Side-chain changes in an antibody Fv directed at a 2Fe-2S ferredoxin-type protein

The target is a 2Fe-2S ferredoxin-type domain-containing protein. The site spans helices and loops and mixes charged, polar and hydrophobic side chains. All structures and binding outcomes here are computational predictions, and none comes from an assay.

Target sequence: MPTITAQGRTIDCESGANLRQVLLKNGIDLYNGGSTVINCRGIGTCGTCSVEIEGDVSEMDWREKARLSLPPHNPEKSRRLACQVRVLGDIRVTKHGGFWGQEDTVQWKPET

Starting Fv: VH: QVQLVQSGAEVKKPGASVKVSCKASGYTFDDYDINWVRQAPGQGLEWMGWIEPFNGATDYAQKVQGRVTMTADTSTSTAYMDLRSLRSDDTAVYYCARLNNDPGEDGLDVWGQGTTVTVSS VL: DIVMTQTPLSLSVTPGQPASISCKSSQSFPYSFLRRLLYWYLQKPGQPPQLLIYELSKRFSGVPDRFSGSGSGTDFTLKISRVEAEDVGIYYCMQHGDTTDTFGQGTKVEIK

Backbone model:
Amino acid sequence: MPTITAQGRTIDCESGANLRQVLLKNGIDLYNGGSTVINCRGIGTCGTCSVEIEGDVSEMDWREKARLSLPPHNPEKSRRLACQVRVLGDIRVTKHGGFWGQEDTVQWKPET
Amino acid sequence: QVQLVQSGAEVKKPGASVKVSCKASGYTFDDYDINWVRQAPGQGLEWMGWIEPFNGATDYAQKVQGRVTMTADTSTSTAYMDLRSLRSDDTAVYYCARLNNDPGEDGLDVWGQGTTVTVSS
Amino acid sequence: DIVMTQTPLSLSVTPGQPASISCKSSQSFPYSFLRRLLYWYLQKPGQPPQLLIYELSKRFSGVPDRFSGSGSGTDFTLKISRVEAEDVGIYYCMQHGDTTDTFGQGTKVEIK
């Protein structure tokens, strides 16, 4: 079973699981500030579920690429939209600051 | 197999309430939103709202805002739609449908059989 | 409110002939990529609706390749290359929006 290391927790999931769903079901703070309440609910259009991922995940789909190419996101940063990610192997997740997670500042790390 | 099974037909008077159930099987209920769509006799489909079962979050169509409450019981894998202050123009078949929003796939991919609600004096 | 307008509202087709259904949105999607959040549903007589096309042009599992979706801007089209008896029913376009999902009024397809 793949493992997710996020916000100081280790979470087991099935291969192919939707990352947004796994994180939210396990109490991980995926959204920052007001985006906790106001978001697109996993459709991939708002960009607020963005995270940085190390490990084996699905490739980007067109919706994710398009959203991450638009402000406030910077396409040169290696971000993923958690709602558009399938977990394929062990991963480590970092959440960045900002309403969309778009900043360089770190909100939380895999171990903390 | 993935399935949504709804409660039976209802006959109500104006001003009453109706609560329609939608029981899911064959998948992890918490992972997918449930949408409610109704269809008046001889008319098209009208989206009513949706619920995210794992946290109870909802959003409703403006036309029914204030009269509808959608809930989910994750322990029984059942979604509910409660429509209050019924009027004759609420006469319709009410459907629940699962929103598949997995990466690369999306849409209302599984529908319940429908529940006929008749509002008459 | 966003309105989805379908034309024609009724279509009578000789078996084996093509059919084309138009769907027009009253408003542009906020971002150009969001126009791909257009869906087609088929409601056969006496049945609940079923998903036919997702993301503008992708066929749902089990949908024959005679069905194709296309479009740009506010104008979308469903084509059936050769209509068969099992294709009888009412076709609905639907957009998935930020605040509401909106169905078109439906197009009834019948066999001559």
């Amino acid at each position: 079973m793949p493992t997710i290391t996020a916000q100081g927790r280790t979470i087991d999931c099935e291969s192919g699981a939707n990352l947004r769903q796994v994180l939210l079901k396990n109490g991980i703070d995926l959204y920052n500030g007001g985006s906790t309440v106001i978001n697109c609910r996993g459709i991939g259009t708002c960009g607020t579920c963005s995270v940085e991922i190390e490990g084996d995940v699905s490739e980007m789909d067109w919706r994710e690429k398009a959203r991450l190419s638009l402000p406030p996101h910077n396409p040169e940063k290696s971000r993923r939209l958690a709602c558009q990610v399938r977990v394929l192997g062990d991963i480590r997740v970092t959440k960045h600051g900002g309403f969309w997670g778009q900043e360089d500042t770190v909100q939380w790390k895999p171990e903390t | 197999q993935v399935q949504l099974v709804q409660s039976g037909a209802e006959v109500k008077k104006p001003g009453a309430s109706v609560k329609v159930s939608c029981k899911a099987s064959g998948y992890t209920f918490d992972d997918y939103d449930i949408n409610w769509v109704r269809q008046a006799p001889g008319q098209g489909l009208e989206w009513m709202g949706w619920i995210e079962p794992f946290n109870g979050a909802t959003d409703y169509a403006q036309k029914v805002q204030g009269r509808v409450t959608m809930t989910a019981d994750t322990s029984t894998s059942t979604a509910y739609m409660d429509l209050r202050s019924l009027r004759s123009d609420d006469t319709a078949v009410y459907y629940c449908a699962r929103l598949n929003n997995d990466p690369g796939e999306d849409g209302l991919d599984v529908w319940g059989q429908g529940t006929t609600v008749t509002v008459s004096s | 409110d966003i309105v989805m307008t379908q034309t024609p509202l009724s279509l009578s087709v000789t078996p084996g002939q093509p059919a084309s259904i138009s769907c027009k949105s009253s408003q542009s999607f906020p971002y150009s990529f969001l126009r791909r959040l257009l869906y087609w549903y088929l409601q056969k007589p006496g049945q609940p609706p079923q998903l036919l096309i997702y993301e503008l042009s992708k066929r749902f599992s089990g949908v024959p390749d005679r069905f194709s979706g296309s479009g740009s801007g506010t104008d979308f089209t469903l084509k059936i290359s050769r209509v068969e008896a099992e294709d009888v029913g009412i076709y609905y376009c639907m957009q998935h929006g930020d605040t509401t999902d909106t169905f078109g009024q439906g197009t009834k397809v019948e066999i001559k």

Binder residues carry H: or L: for the heavy or light chain, and target residues have no prefix. Numbering runs sequentially along each chain and follows no antibody scheme. Each mutant is made from the current lead, initially the starting Fv.

The first mutant has arginine in place of H:Asn55, which has no stable target contact, and phenylalanine in place of L:Arg36, which lies against Trp62. When introduced into this binder, the pair has essentially no effect on predicted binding and is not kept. H:Arg55 hydrogen-bonds to the Thr36 backbone but sits near Arg20, so repulsion may cancel the gain. L:Phe36 preserves the Trp62 packing, and H:Leu99 now meets Ile43.

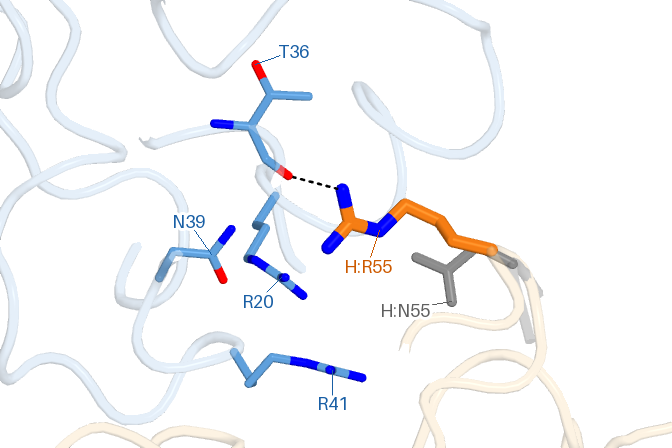
Arginine in place of H:Asn55, with the old side chain gray, the new one orange, and target residues Arg20, Thr36, Asn39 and Arg41 blue. The close-ups each come from a single predicted structure, whose polar contacts are dashed; the description keeps to bonds found in a majority of the models.

Glycine in place of H:Trp50, which rests on Arg41, is paired with glutamate in place of L:Leu37, which grazes Ile43, Thr45 and Arg63. Versus the current lead, this mutant is predicted to bind far worse. No reliable pose emerges, but losing the ring against Arg41 and placing a charge beside Ile43 are both plausible costs.

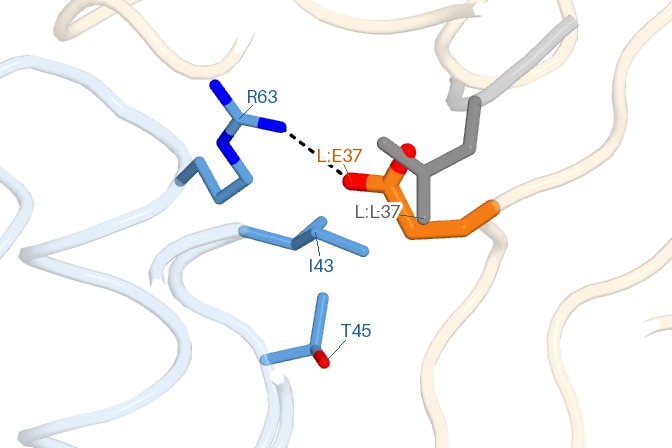
Glutamate in place of L:Leu37, with Ile43, Thr45 and Arg63.

Arginine in place of H:Gly104, whose backbone hydrogen-bonds to Asp61, comes with aspartate in place of L:Leu37. Modelled engagement of the target wanes sharply, and the binder's placement becomes uncertain. Both acids at L:37 accompany large losses, although neither is tested alone, and a bulky arginine could also disturb CDR-H3.

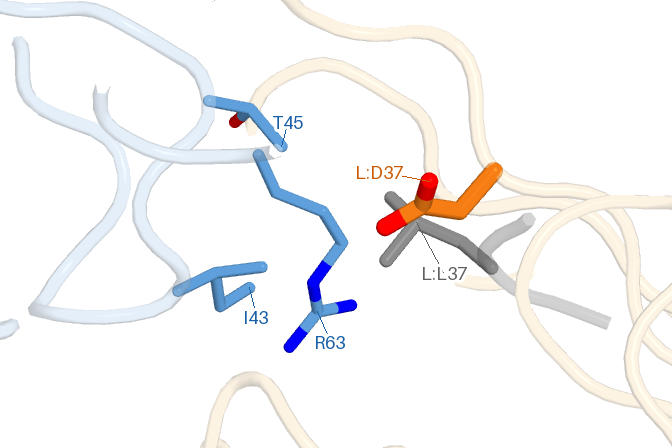
Aspartate in place of L:Leu37, with Ile43, Thr45 and Arg63.

The next mutant has glycine in place of H:Pro103, which contacts Gln84 and Arg86, and asparagine in place of L:Arg36, a neighbor of Trp62. Introduced together, these changes are predicted to impair binding. The new contacts cannot be assigned with confidence. Glycine may loosen CDR-H3, while asparagine may be too short to cover Trp62.

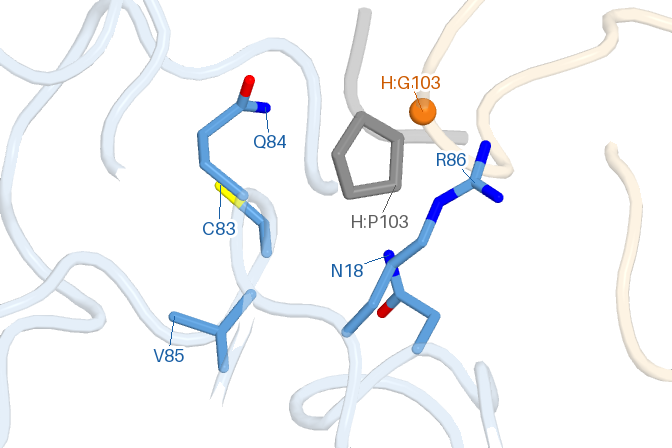
Glycine in place of H:Pro103, laid onto the earlier pose, with Asn18, Gln84 and Arg86.

Tryptophan in place of H:Asp33, which brushes Arg41, accompanies glutamine in place of H:Glu52, which forms a salt bridge with Arg20. Versus the current lead, computed binding is far worse, with no dependable pose. Glutamine lacks the charge for the bridge, and tryptophan may crowd Arg41.

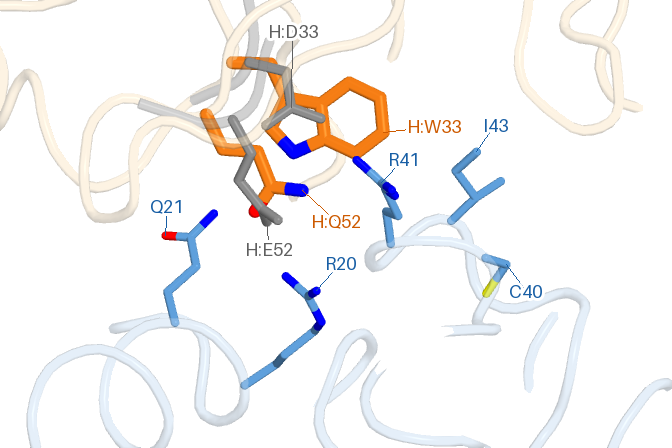
Tryptophan in place of H:Asp33 and glutamine in place of H:Glu52, with Arg20, Gln21, Arg41 and Ile43.

Phenylalanine in place of H:Trp50, beside Arg41, is combined with arginine in place of L:Glu55. That glutamate lies near the like-charged Asp61, but it packs against and hydrogen-bonds to Trp62 and pairs with Arg63. Predicted engagement wanes, and the model settles on no clear arrangement. Reversing the charge probably repels Arg63, and the smaller ring may cover Arg41 less well.

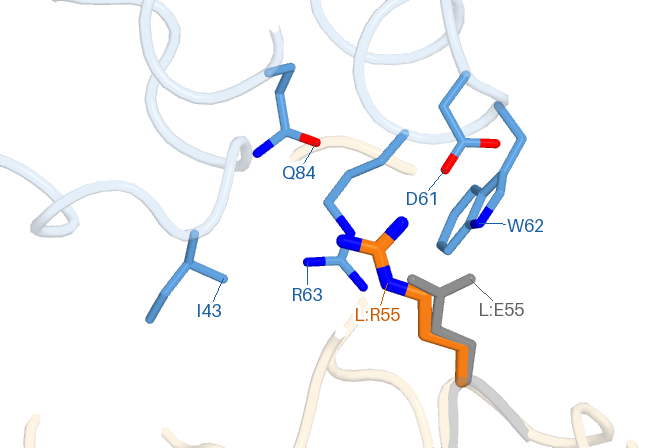
Arginine in place of L:Glu55, laid onto the earlier pose, with Asp61, Trp62 and Arg63.

In CDR-L1, methionine in place of L:Tyr31 and glutamine in place of L:Arg36 alter residues that touch Leu70 and Trp62, respectively. In this binder, the pair is expected to impair binding. Neither new side chain holds a steady contact. H:Leu99 gains packing on Ile43, apparently too little to compensate.

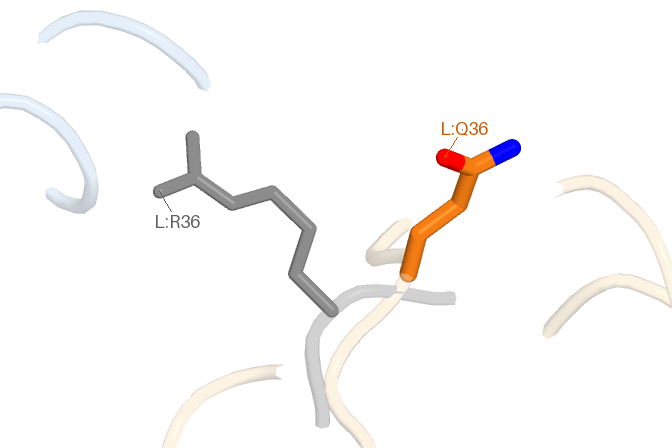
Glutamine in place of L:Arg36, with the old binder laid onto the new pose and no target residue near enough to draw.

Asparagine in place of L:Leu34, which sits against Thr45, is joined by valine in place of L:His96, which sits against Ile43. Versus the current lead, the mutant is predicted to bind far worse. Its pose is unresolved, but a polar amide and a smaller, branched side chain may fit this target loop poorly.

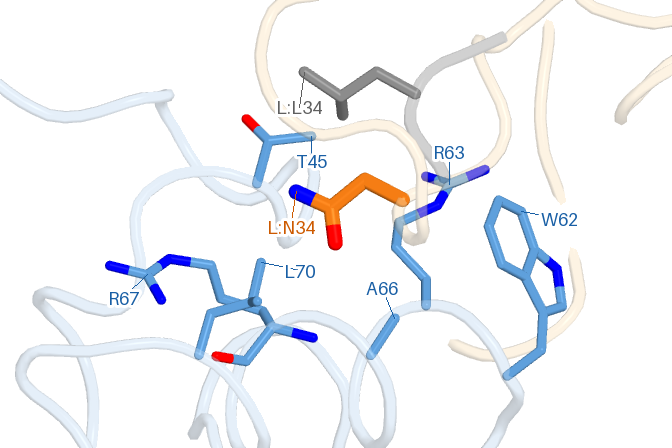
Asparagine in place of L:Leu34, laid onto the earlier pose, with Thr45, Trp62, Arg63 and Leu70.

Another mutant carries isoleucine in place of H:Phe54, which covers Leu24 and Lys25, and lysine in place of L:Tyr31, which covers Leu70. Computed engagement falls steeply, leaving no trustworthy pose. Lysine may be a poor partner for hydrophobic Leu70, and the β-branched isoleucine may fit awkwardly against the helix.

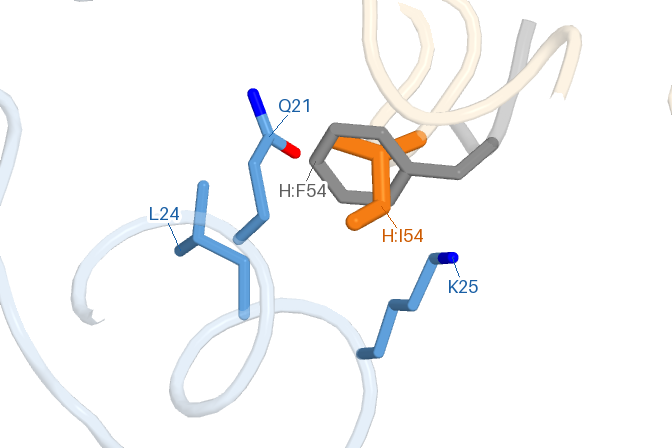
Isoleucine in place of H:Phe54, with Gln21, Leu24 and Lys25.

Glutamate in place of H:Asn101, which lightly touches Asn18, Arg41, Gly42 and Cys83, comes with tyrosine in place of L:His96, next to Ile43. When introduced, these changes impair predicted binding. No contacts can be read reliably, though both replacements are larger and could crowd the loop around Gly42.

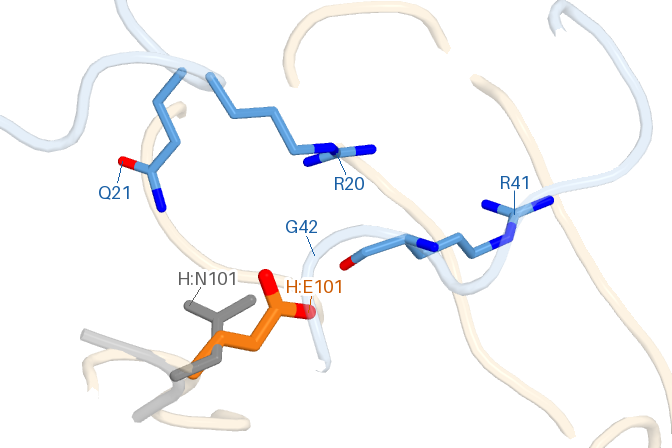
Glutamate in place of H:Asn101, with Arg20, Gln21, Arg41 and Gly42.

Asparagine in place of H:Asp33 and tyrosine in place of H:Asp102 alter residues that only skim Arg41 and Arg86, respectively. Versus the current lead, this mutant is predicted to bind far better, and both changes are carried forward. H:Tyr102 packs against Asn18, while H:Asn33 still only skims Arg41. Elsewhere, H:Asp30 gains a backbone hydrogen bond to Gln21, H:Asp59 forms a salt bridge with Arg41, and H:Asn101 hydrogen-bonds to the Gly42 backbone, although H:Pro103 loses its packing on Arg86. The new ring may help seat the heavy-chain loops, but the two changes cannot be credited separately.

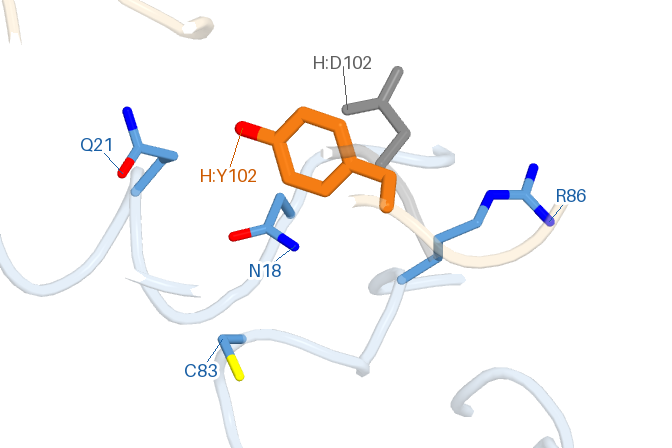
Tyrosine in place of H:Asp102, with Asn18, Gln21, Cys83 and Arg86.

Leucine in place of H:Phe54, now touching Gln21, Leu24 and Lys25, is paired with lysine in place of H:Ala57, which grazes Arg41. Predicted engagement intensifies, and this mutant becomes the current lead. H:Leu54 retains the packing on Leu24 and Lys25, and H:Lys57 hydrogen-bonds to the Thr36 backbone. The gain may reflect a polar contact added while hydrophobic cover is preserved.

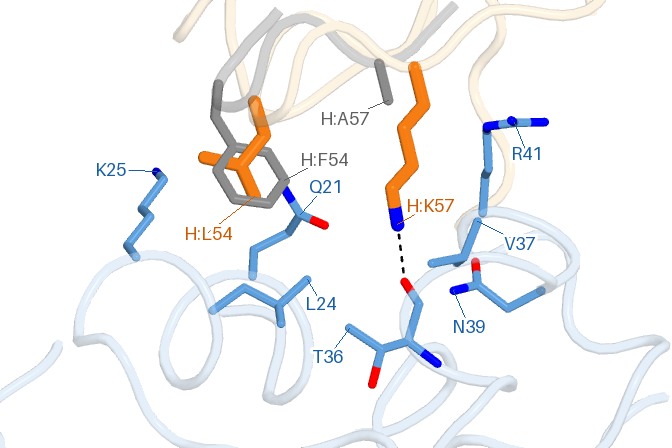
Leucine in place of H:Phe54 and lysine in place of H:Ala57, with Leu24, Lys25, Thr36 and Arg41.

Glutamate in place of H:Leu99, which lacks a stable contact, accompanies aspartate in place of H:Gly104, now only marginally touching Asp61. Introduced into this binder, the pair improves predicted binding and is kept. H:Glu99 packs against Arg41 and forms a salt bridge with it, and L:Asp101 gains a bridge to the same arginine. H:Asp104 has no steady partner, so charge pairing around Arg41 is the likelier explanation, though no mutant isolates it.

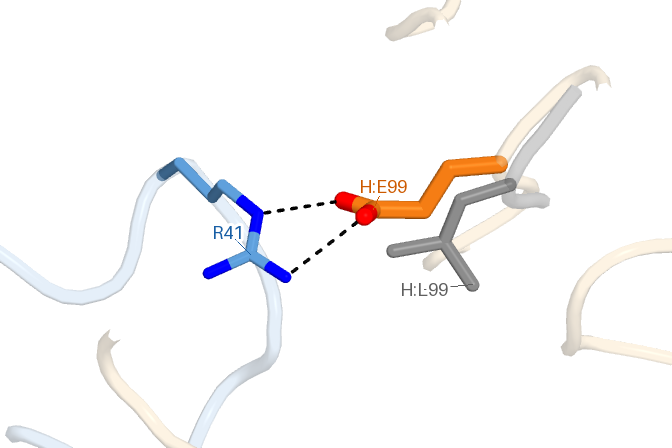
Glutamate in place of H:Leu99, with Arg41.

Glycine in place of H:Tyr102, now resting on Asn18 and Gln21, is combined with glutamate in place of L:His96, which rests on Ile43. Versus the current lead, modelled binding is far worse. L:Glu96 pairs with Arg41, while Arg86 gains a backbone hydrogen bond with H:Gly102, packing from H:Pro103 and a salt bridge with H:Asp104. However, the packing of both replaced rings disappears, as does that of H:Pro103 on Asp61 and L:Leu34 on Thr45. The added salt bridges seem unable to make up for the lost fit.

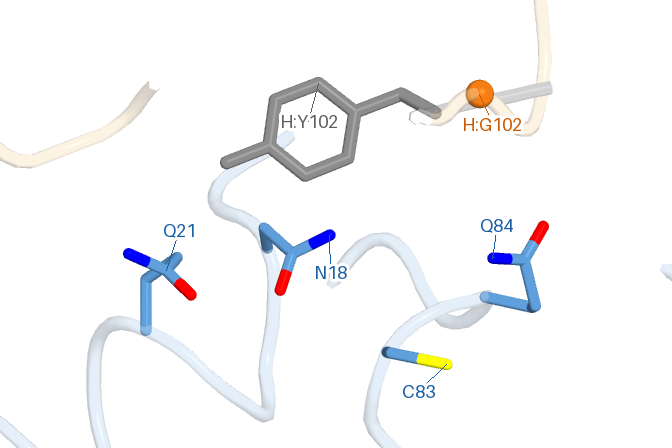
Glycine in place of H:Tyr102, with Asn18, Gln21, Cys83 and Gln84.

The best design overall carries H:Asn33, H:Leu54, H:Lys57, H:Glu99, H:Tyr102 and H:Asp104, with the light chain unchanged. It is predicted to bind far better than the starting Fv, and its interface is modelled with confidence.

Final Fv: VH: QVQLVQSGAEVKKPGASVKVSCKASGYTFDDYNINWVRQAPGQGLEWMGWIEPLNGKTDYAQKVQGRVTMTADTSTSTAYMDLRSLRSDDTAVYYCARENNYPDEDGLDVWGQGTTVTVSS VL: DIVMTQTPLSLSVTPGQPASISCKSSQSFPYSFLRRLLYWYLQKPGQPPQLLIYELSKRFSGVPDRFSGSGSGTDFTLKISRVEAEDVGIYYCMQHGDTTDTFGQGTKVEIK

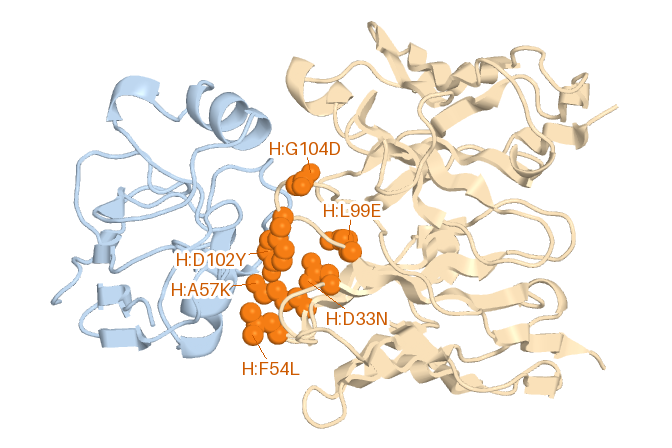
The whole final complex, with the target pale blue, the binder pale orange and the changed side chains as orange spheres.

The predictions favor a binder that meets the target's basic residues with well-placed acids: H:Glu99 and L:Asp101 at Arg41, H:Glu52 at Arg20, H:Asp30 and H:Asp31 at Lys25, and H:Asp106 and L:Glu55 at Arg63. Arg41 also takes packing from H:Trp50 and a hydrogen bond to its backbone from the neutral H:Asn33, while the long H:Lys57 reaches the Thr36 backbone.

They also favor close packing around these charges. That means an aromatic ring at H:102 against Asn18 and Gln21, proline at H:103 against Gln84, and leucine at H:54 against Leu24. In the light chain, L:Tyr31 and L:Phe33 cover Leu70, L:Phe33 and a large side chain at L:36 cover Trp62, and L:Leu34 and L:His96 cover Thr45 and Ile43.

Because every mutant pairs two changes, the cautions are inferences. The predictions argue against acids at L:37, removing the negative charge at H:52 or L:55, shrinking H:Trp50, putting an amide side chain at L:36, replacing L:Tyr31 or L:His96, and giving up ring packing for extra salt bridges.